# Tuning an antibody Fv against a halobacterial output domain

A tyrosine, set in a helix between a pair of prolines and a run of acidic residues, is the landmark of this binding site. It belongs to the target, a halobacterial output domain-containing protein from Natronoarchaeum. The binder is an antibody Fv, made of heavy-chain (HC) and light-chain (LC) variable domains. All structures and binding outcomes here come from computation, and none is measured.

Target sequence: MSSTALSDESARTVAEKVVDAISDAEGEAATELTPPLYDAIDPEALDAVTESMNSEGTIAFEYCGHEVRVDGDGEISIDG

Starting Fv: VH: QVQLVQSGAEVKKPGSSVKVSCKASGYTFTSAFINWVRQAPGQGLEWMGRVNPYNGRADYAEKFKKRVTITADKSTSTAYMELSSLRSEDTAVYYCARQSNLYGYFDYWGQGTLVTVSS VL: EIVLTQSPDFQSVTPKEKVTITCSANSAVNYLYWYQQKPDQSPKLWVHGTSNLASGVPSRFSGSGSGTDFTLTINSLEAEDAATYYCHHLEYSSSTFGGGTKVEIK

Predicted complex (target, then binder):
């Protein structure tokens, strides 16, 4: 499992990581999240901004009742 | 690599039913909706409905709601579309498509299944 | 219910010339998607989020628009671009396609 998981993790976009984190926090499958991510924030814009930020930059938004923060390294925190 | 493989072409008589399968591989089957879209010869794309494979819930286009049943079998990673009371106007290619939860669009499509309804 | 109206239904265009395809919604929509379909093939995602080109889509394509009016443009038509193009809108539990625009090489 580790090599496949590592490959999938390194290939995931920030938008994918956000959905996964919220899915885990909610205990819900991604198909059960309401609203879908694209109704809360433009996922391509999120990926583009975080890719262009330096490591000290952050972006924050609300999704599924959670405060989501993303830094320039692509690290995600929920309700921090 | 994500792949959706559909069952083969079918020839049906008016009044009968058809059940088309869509076998998914290369991803977690329960993580994304499977949509069904049809295309009559020389015509455009027409959305029929979708199923959430996680819980089996389906949403249907109003036009098809009384004649279509869309289901998913988690144990075989396969979605199904069954259309009943077939008429000649139901002659079409039927596609399954995976819906991106992130972006909403249909990112992977099956190869299509031709269903021909003729007397 | 959202209805998408594409125009024109059909275009025959000289190579290297510009192609413009429009898609109009009967009320404002947040996002619009475009698909390319060649004969006897499944549709392929072409443009998403109104203006983002899918992987492998040539830069001669561009998407634009907002509200009710959206456009797909090919700025210099190539032979391999001959296909039918569909706009697509997704609501939470339903979906709709435009009627399609067939593009041929003159």

Numbering runs sequentially along each chain. Binder residues carry an HC or LC label, and unlabelled residues belong to the target. Each design makes one substitution in the template, the best Fv up to that point, and is compared with it.

## Design 1: HC position 58

The substitution is A to T at HC position 58, in CDR-H2, where alanine has no lasting contact with the target. The result is an equally good predicted binder, and the template is unchanged. Threonine also stays out of contact, which probably explains the tie. Neighbouring HC R57 gains a salt bridge to E32, without evident benefit.

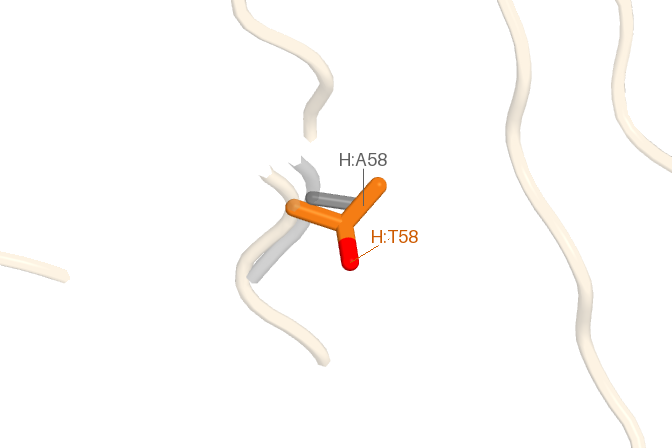
A to T at HC position 58, with the old binder laid onto the new pose (old side chain gray, new orange); target residues, blue in these close-ups, are too distant to appear. Throughout, dashed lines are the polar contacts of just the one model drawn; the discussion ignores those that don't recur across predictions.

## Design 2: LC position 90

LC L90, in CDR-L3, rests against Y38. Changing L to M at position 90 yields a comparable predicted binder, so leucine stays. Methionine keeps the Y38 contact, while the backbones of LC E91 and LC Y92 gain hydrogen bonds to Y38 and D39, respectively. One flexible nonpolar side chain seems to serve as well as the other.

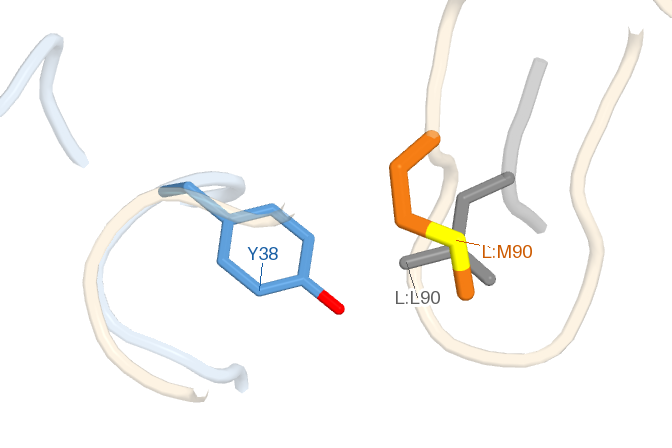
L to M at LC position 90, beside target Y38.

## Design 3: LC position 31

In CDR-L1, LC Y31 lies against Y38 and hydrogen bonds to its backbone. With Y to I at position 31, the Fv is neither a better nor a poorer predicted binder, and the template stands. Isoleucine has no hydroxyl and only grazes Y38, so the tyrosine's contacts appear dispensable.

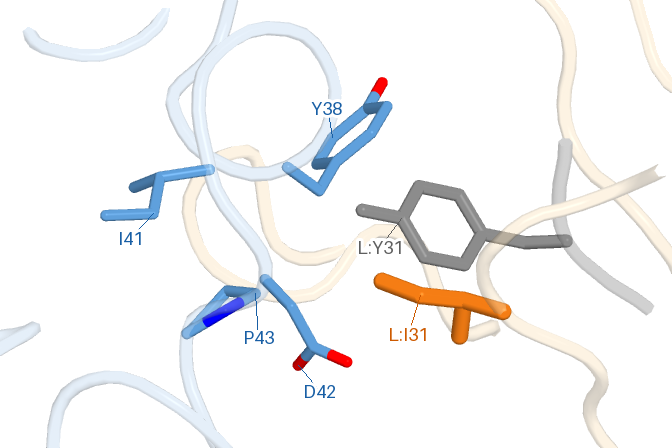
Y to I at LC position 31, with target Y38, I41, D42 and P43.

## Design 4: HC position 105

This design changes Y to W at HC position 105, a CDR-H3 residue that just brushes E44. Predicted binding holds level, and tyrosine is kept. Tryptophan finds no consistent partner, although HC L102 gains a backbone-to-backbone hydrogen bond with Y38. The larger ring probably lies too far toward the margin to help.

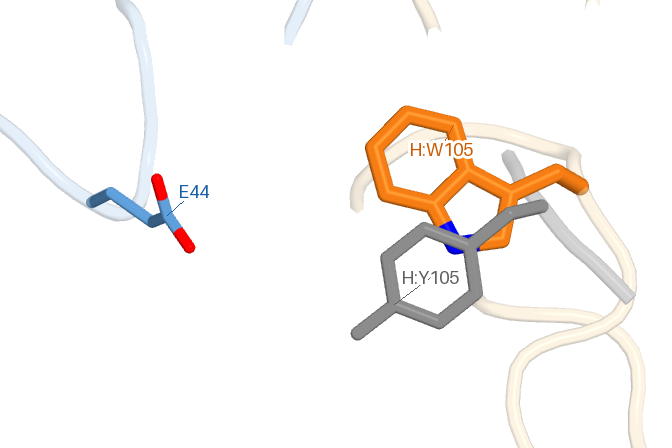
Y to W at HC position 105, near target E44.

## Design 5: LC position 52

LC N52, in CDR-L2, makes only glancing contact with E44. Lengthening it, N to Q at position 52, produces a similar predicted binder and leaves the template in place. Glutamine engages E44 no more closely. LC Y31 loses its hydrogen bond to the Y38 backbone, again suggesting that this bond contributes little.

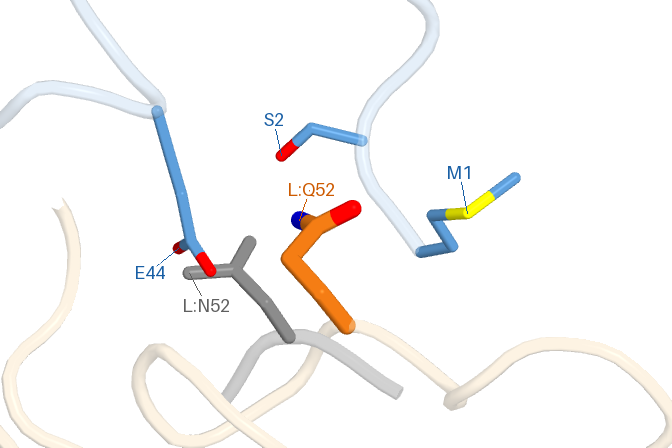
N to Q at LC position 52, with target M1, S2 and E44.

## Design 6: HC position 101

The substitution is N to D at HC position 101, where the CDR-H3 asparagine skims A30, T31, P36, L37 and Y38. The design is about as good a predicted binder as the template, which is retained. Aspartate settles against A30, while HC N52 loses its packing against T31. The gain and loss may offset each other.

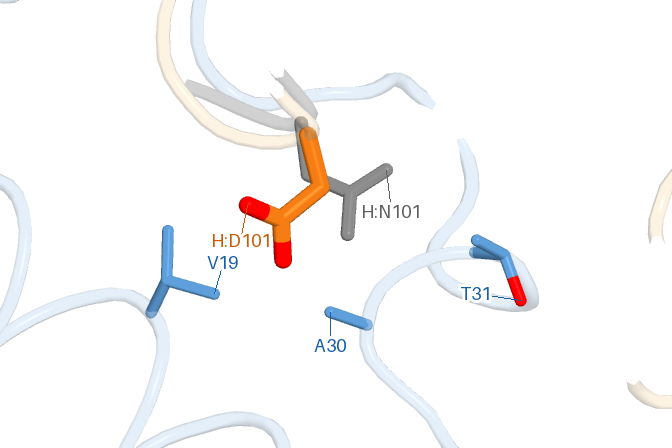
N to D at HC position 101, with target V19, A30 and T31.

## Design 7: HC position 52

HC N52, in CDR-H2, sits against T31 and hydrogen bonds to T31 and E32. Replacing it, N to Y at position 52, gives a far poorer predicted binder, and asparagine stays. The complex can no longer be modelled reliably, so tyrosine's contacts are unknown. A bulky ring plausibly cannot fit where a compact amide bonds at close range.

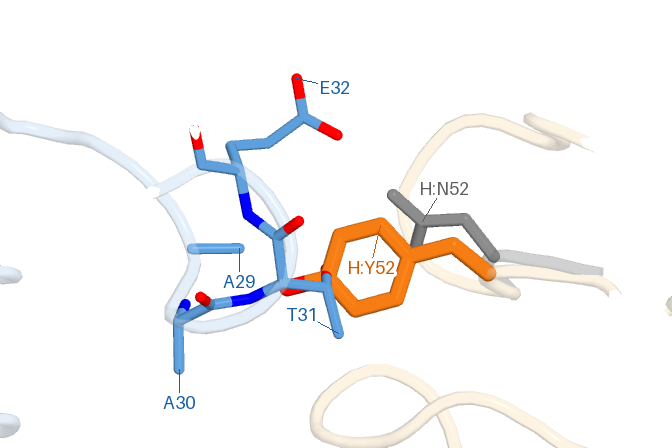
N to Y at HC position 52, with the variant laid onto the earlier design's pose beside target A29, A30, T31 and E32.

## Design 8: HC position 102

This design changes L to K at HC position 102, where the CDR-H3 leucine nestles against E16 and V19. It is a poorer predicted binder and is set aside. No dependable pose emerges. Lysine might seem a natural partner for E16, but the likelier reading is that this spot calls for nonpolar packing and penalizes a partly buried charge.

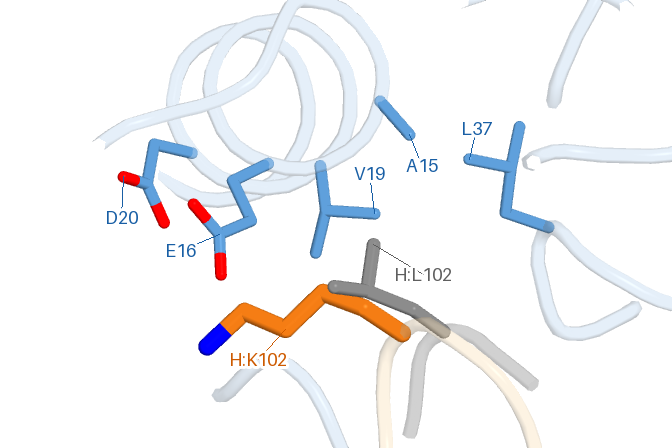
L to K at HC position 102, with target A15, E16, V19, D20 and L37.

## Design 9: LC position 92

LC Y92, in CDR-L3, covers T34 and P36. After Y to V at position 92, the Fv remains an equivalent predicted binder, and the template stays. Valine makes no persistent contact. Elsewhere, HC L102 gains a backbone hydrogen bond with Y38, and HC Y103 loses its bond to D47. The ring at LC position 92 appears optional.

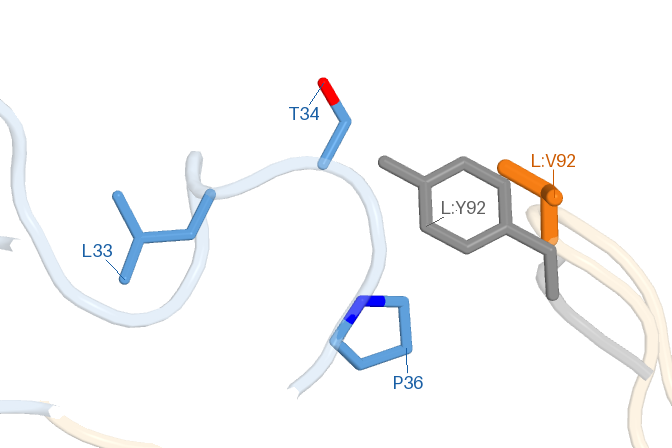
Y to V at LC position 92, with target L33, T34 and P36.

## Design 10: HC position 54

The substitution is Y to N at HC position 54, whose CDR-H2 ring leans on A29 and E32. A poorer predicted binder results, so tyrosine is retained. The pose is too uncertain to assign new contacts. Asparagine may give up the ring's packing without supplying a useful interaction in return.

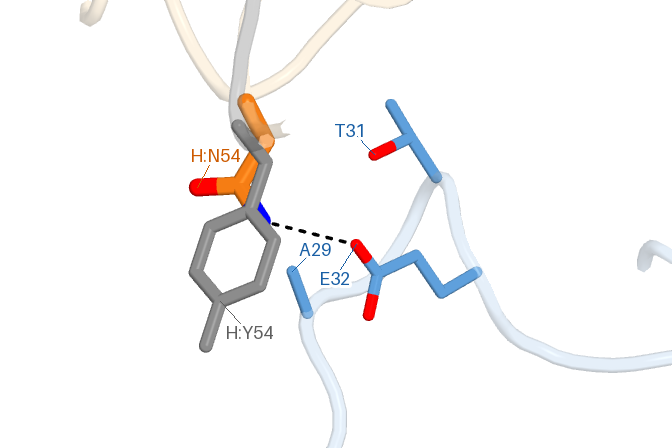
Y to N at HC position 54, with target A29, T31 and E32.

## Design 11: HC position 103

HC Y103, in CDR-H3, lies along P43 and E44 and hydrogen bonds to D47. Changing Y to L at position 103 makes the Fv a poorer predicted binder, and the template stands. The model gives no trustworthy placement. Leucine lacks both the flat ring and the hydroxyl, and either loss could be responsible.

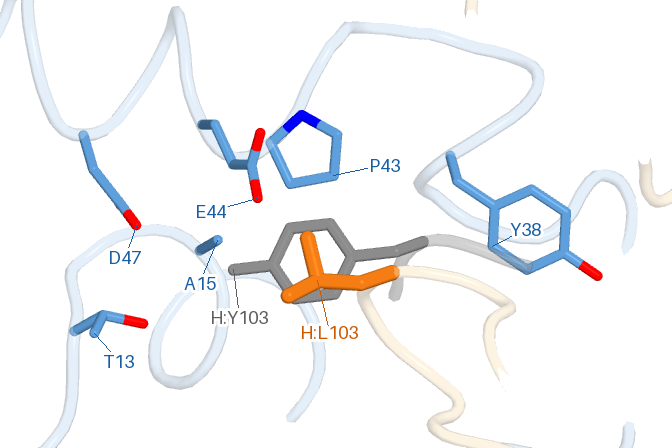
Y to L at HC position 103, with target T13, A15, Y38, P43, E44 and D47.

## Design 12: HC position 101

This design changes N to S at HC position 101, where asparagine lightly meets A30, T31 and P36 through Y38. The two are evenly matched predicted binders, so asparagine remains. Serine skims the same residues, and HC L102 gains a backbone hydrogen bond with Y38. None of the small polar side chains tried here seems to engage this surface better than another.

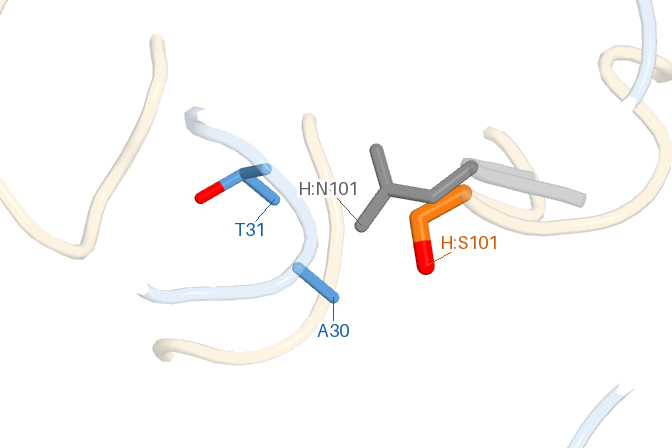
N to S at HC position 101, with target A30 and T31.

## Design 13: HC position 102

The substitution is L to I at HC position 102, where leucine contacts E16 and V19. The design is a far better predicted binder and becomes the template. Isoleucine keeps both contacts and adds A15. Its neighbours gain too: HC N101 now rests on T31, while HC Y103 meets A15 and hydrogen bonds to T13.

Leucine and isoleucine are isomers, so shape is the likely cause. Branching next to the backbone may seat the loop more snugly while preserving the nonpolar character that lysine gives up.

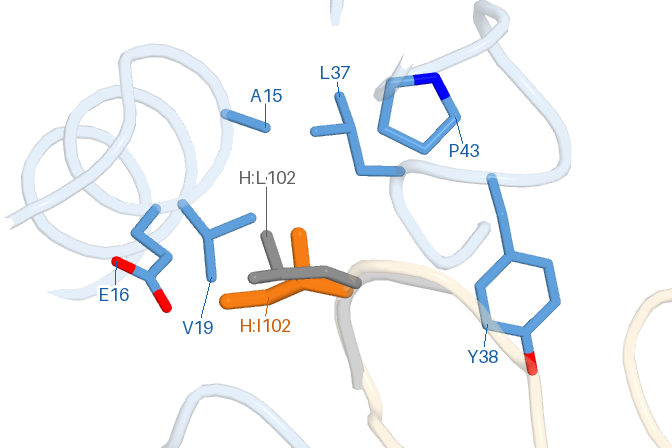
L to I at HC position 102, with target A15, E16, V19, L37, Y38 and P43.

## Design 14: LC position 92

In the new template, LC Y92 lies over T34 and P36, and its backbone hydrogen bonds to Y38 and D39. Y to M at position 92 gives a similar predicted binder and is not carried forward. Methionine only brushes P36, Y38 and D39. As with valine, the lost packing seems to matter little.

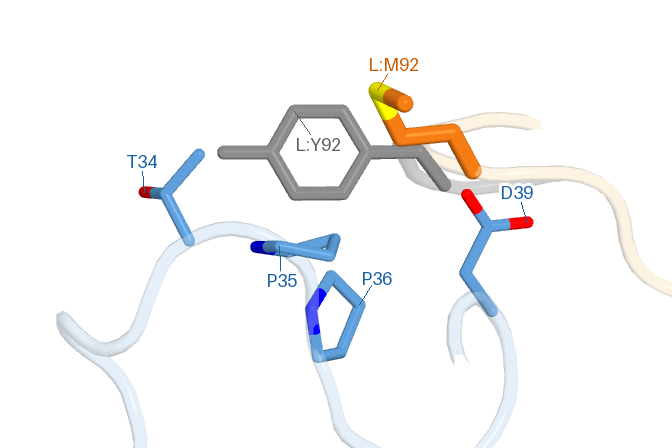
Y to M at LC position 92, with target T34, P35, P36 and D39.

## Design 15: HC position 101

HC N101 now sits against T31. With N to V at position 101, the Fv is a better predicted binder, and this design takes over as template, retaining HC I102. Valine touches the same residue, so the contacts alone do not explain the gain. Its nonpolar branches may suit the threonine methyl group better, and they cost less to remove from water than a polar side chain.

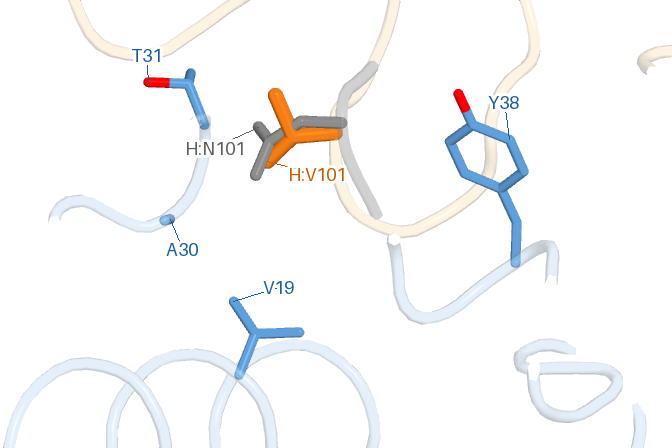
N to V at HC position 101, with target V19, A30, T31 and Y38.

## Design 16: LC position 31

This design changes Y to L at LC position 31, where tyrosine now contacts D42 and still bonds to the Y38 backbone. It is no better or poorer a predicted binder, and the template stays. Leucine keeps the D42 contact and gives up the hydrogen bond. Together with the isoleucine result, this suggests that an aliphatic side chain is enough.

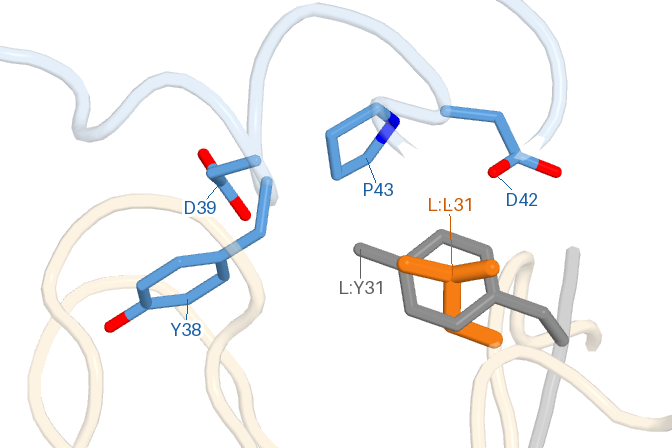
Y to L at LC position 31, with target Y38, D39, D42 and P43.

## Design 17: HC position 54

The substitution is Y to S at HC position 54, where the ring still rests against A29 and E32. The outcome is a comparable predicted binder, so tyrosine stays. Serine hydrogen bonds to T31 and E32, while HC N55 loses its bond to E32. Serine's bonds may replace the ring's packing in a way asparagine could not. However, the improved CDR-H3 in this template may also cushion the loss.

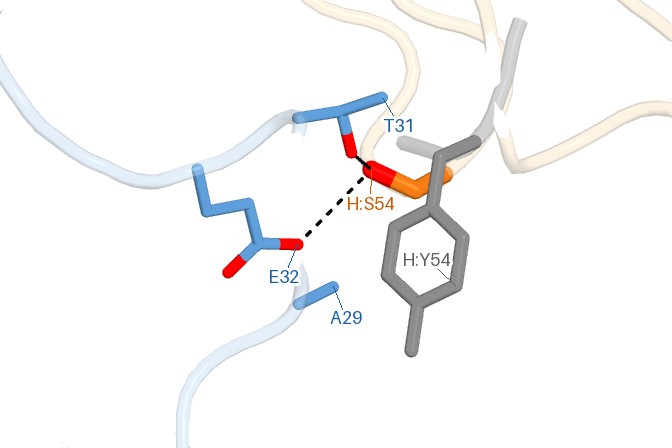
Y to S at HC position 54, with target A29, T31 and E32.

## Design 18: LC position 90

LC L90 still lies against Y38. Changing L to P at position 90 gives a better predicted binder, which becomes the template. Proline keeps the Y38 contact, and the LC E91 backbone gains a hydrogen bond to Y38. That bond also appears with methionine, without benefit, so it is unlikely to be the whole explanation. Proline may additionally stiffen CDR-L3 in a suitable shape.

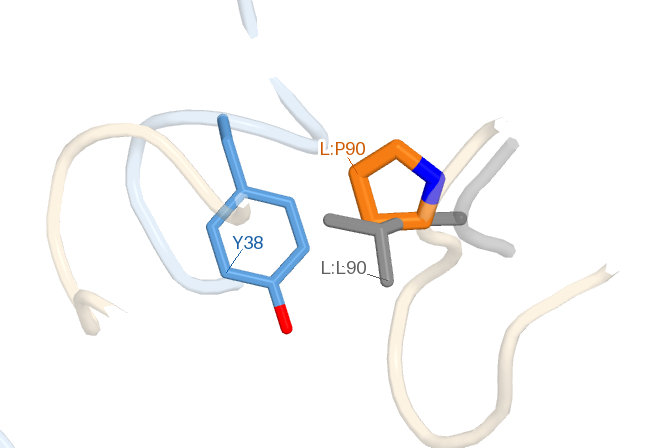
L to P at LC position 90, beside target Y38.

## The resulting Fv

Design 18 is the best overall, carrying HC V101, HC I102 and LC P90. It is a far better predicted binder than the starting Fv, and its interface is modelled with confidence.

Final Fv: VH: QVQLVQSGAEVKKPGSSVKVSCKASGYTFTSAFINWVRQAPGQGLEWMGRVNPYNGRADYAEKFKKRVTITADKSTSTAYMELSSLRSEDTAVYYCARQSVIYGYFDYWGQGTLVTVSS VL: EIVLTQSPDFQSVTPKEKVTITCSANSAVNYLYWYQQKPDQSPKLWVHGTSNLASGVPSRFSGSGSGTDFTLTINSLEAEDAATYYCHHPEYSSSTFGGGTKVEIK

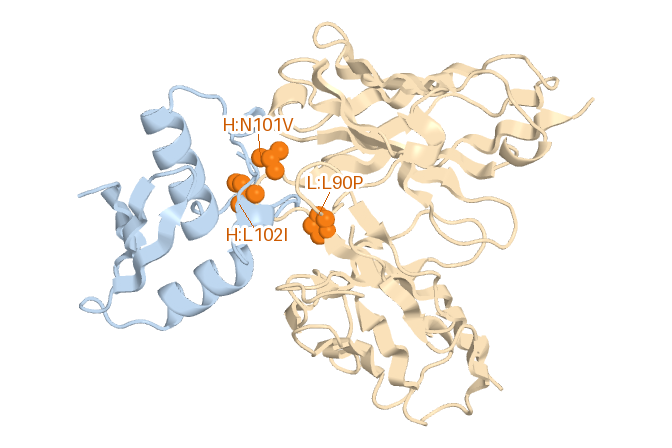
The whole final complex, with the target pale blue, the binder pale orange and the side chains that differ from the start as orange spheres.

## What this target asks of a binder

The predictions favor a CDR-H3 that pairs branched nonpolar side chains with a tyrosine. HC V101 covers A30 and T31, and HC I102 fits against A15, E16 and V19. HC Y103 lies against A15, P43, E44 and D47, and hydrogen bonds to T13 and D47. In CDR-H2, they favor a compact asparagine at HC position 52 to bond with T31, and tyrosine at HC position 54, where serine is tolerated in the improved template.

Both chains surround Y38. It hydrogen bonds with HC R50, HC Q99, LC Y31 and the backbones of HC I102 and LC E91, and it rests against LC position 90, where proline is preferred. LC H48, LC G49 and LC N52 bond to E44. Several of these residues are never substituted, so their individual worth is unknown. HC positions 58 and 105 and LC positions 31, 52 and 92 accept the substitutions tried.

The predictions disfavor a bulky ring at HC position 52, asparagine at HC position 54, lysine at HC position 102 and leucine at HC position 103. Although the site is acidic, every predicted gain comes from a well-shaped nonpolar side chain.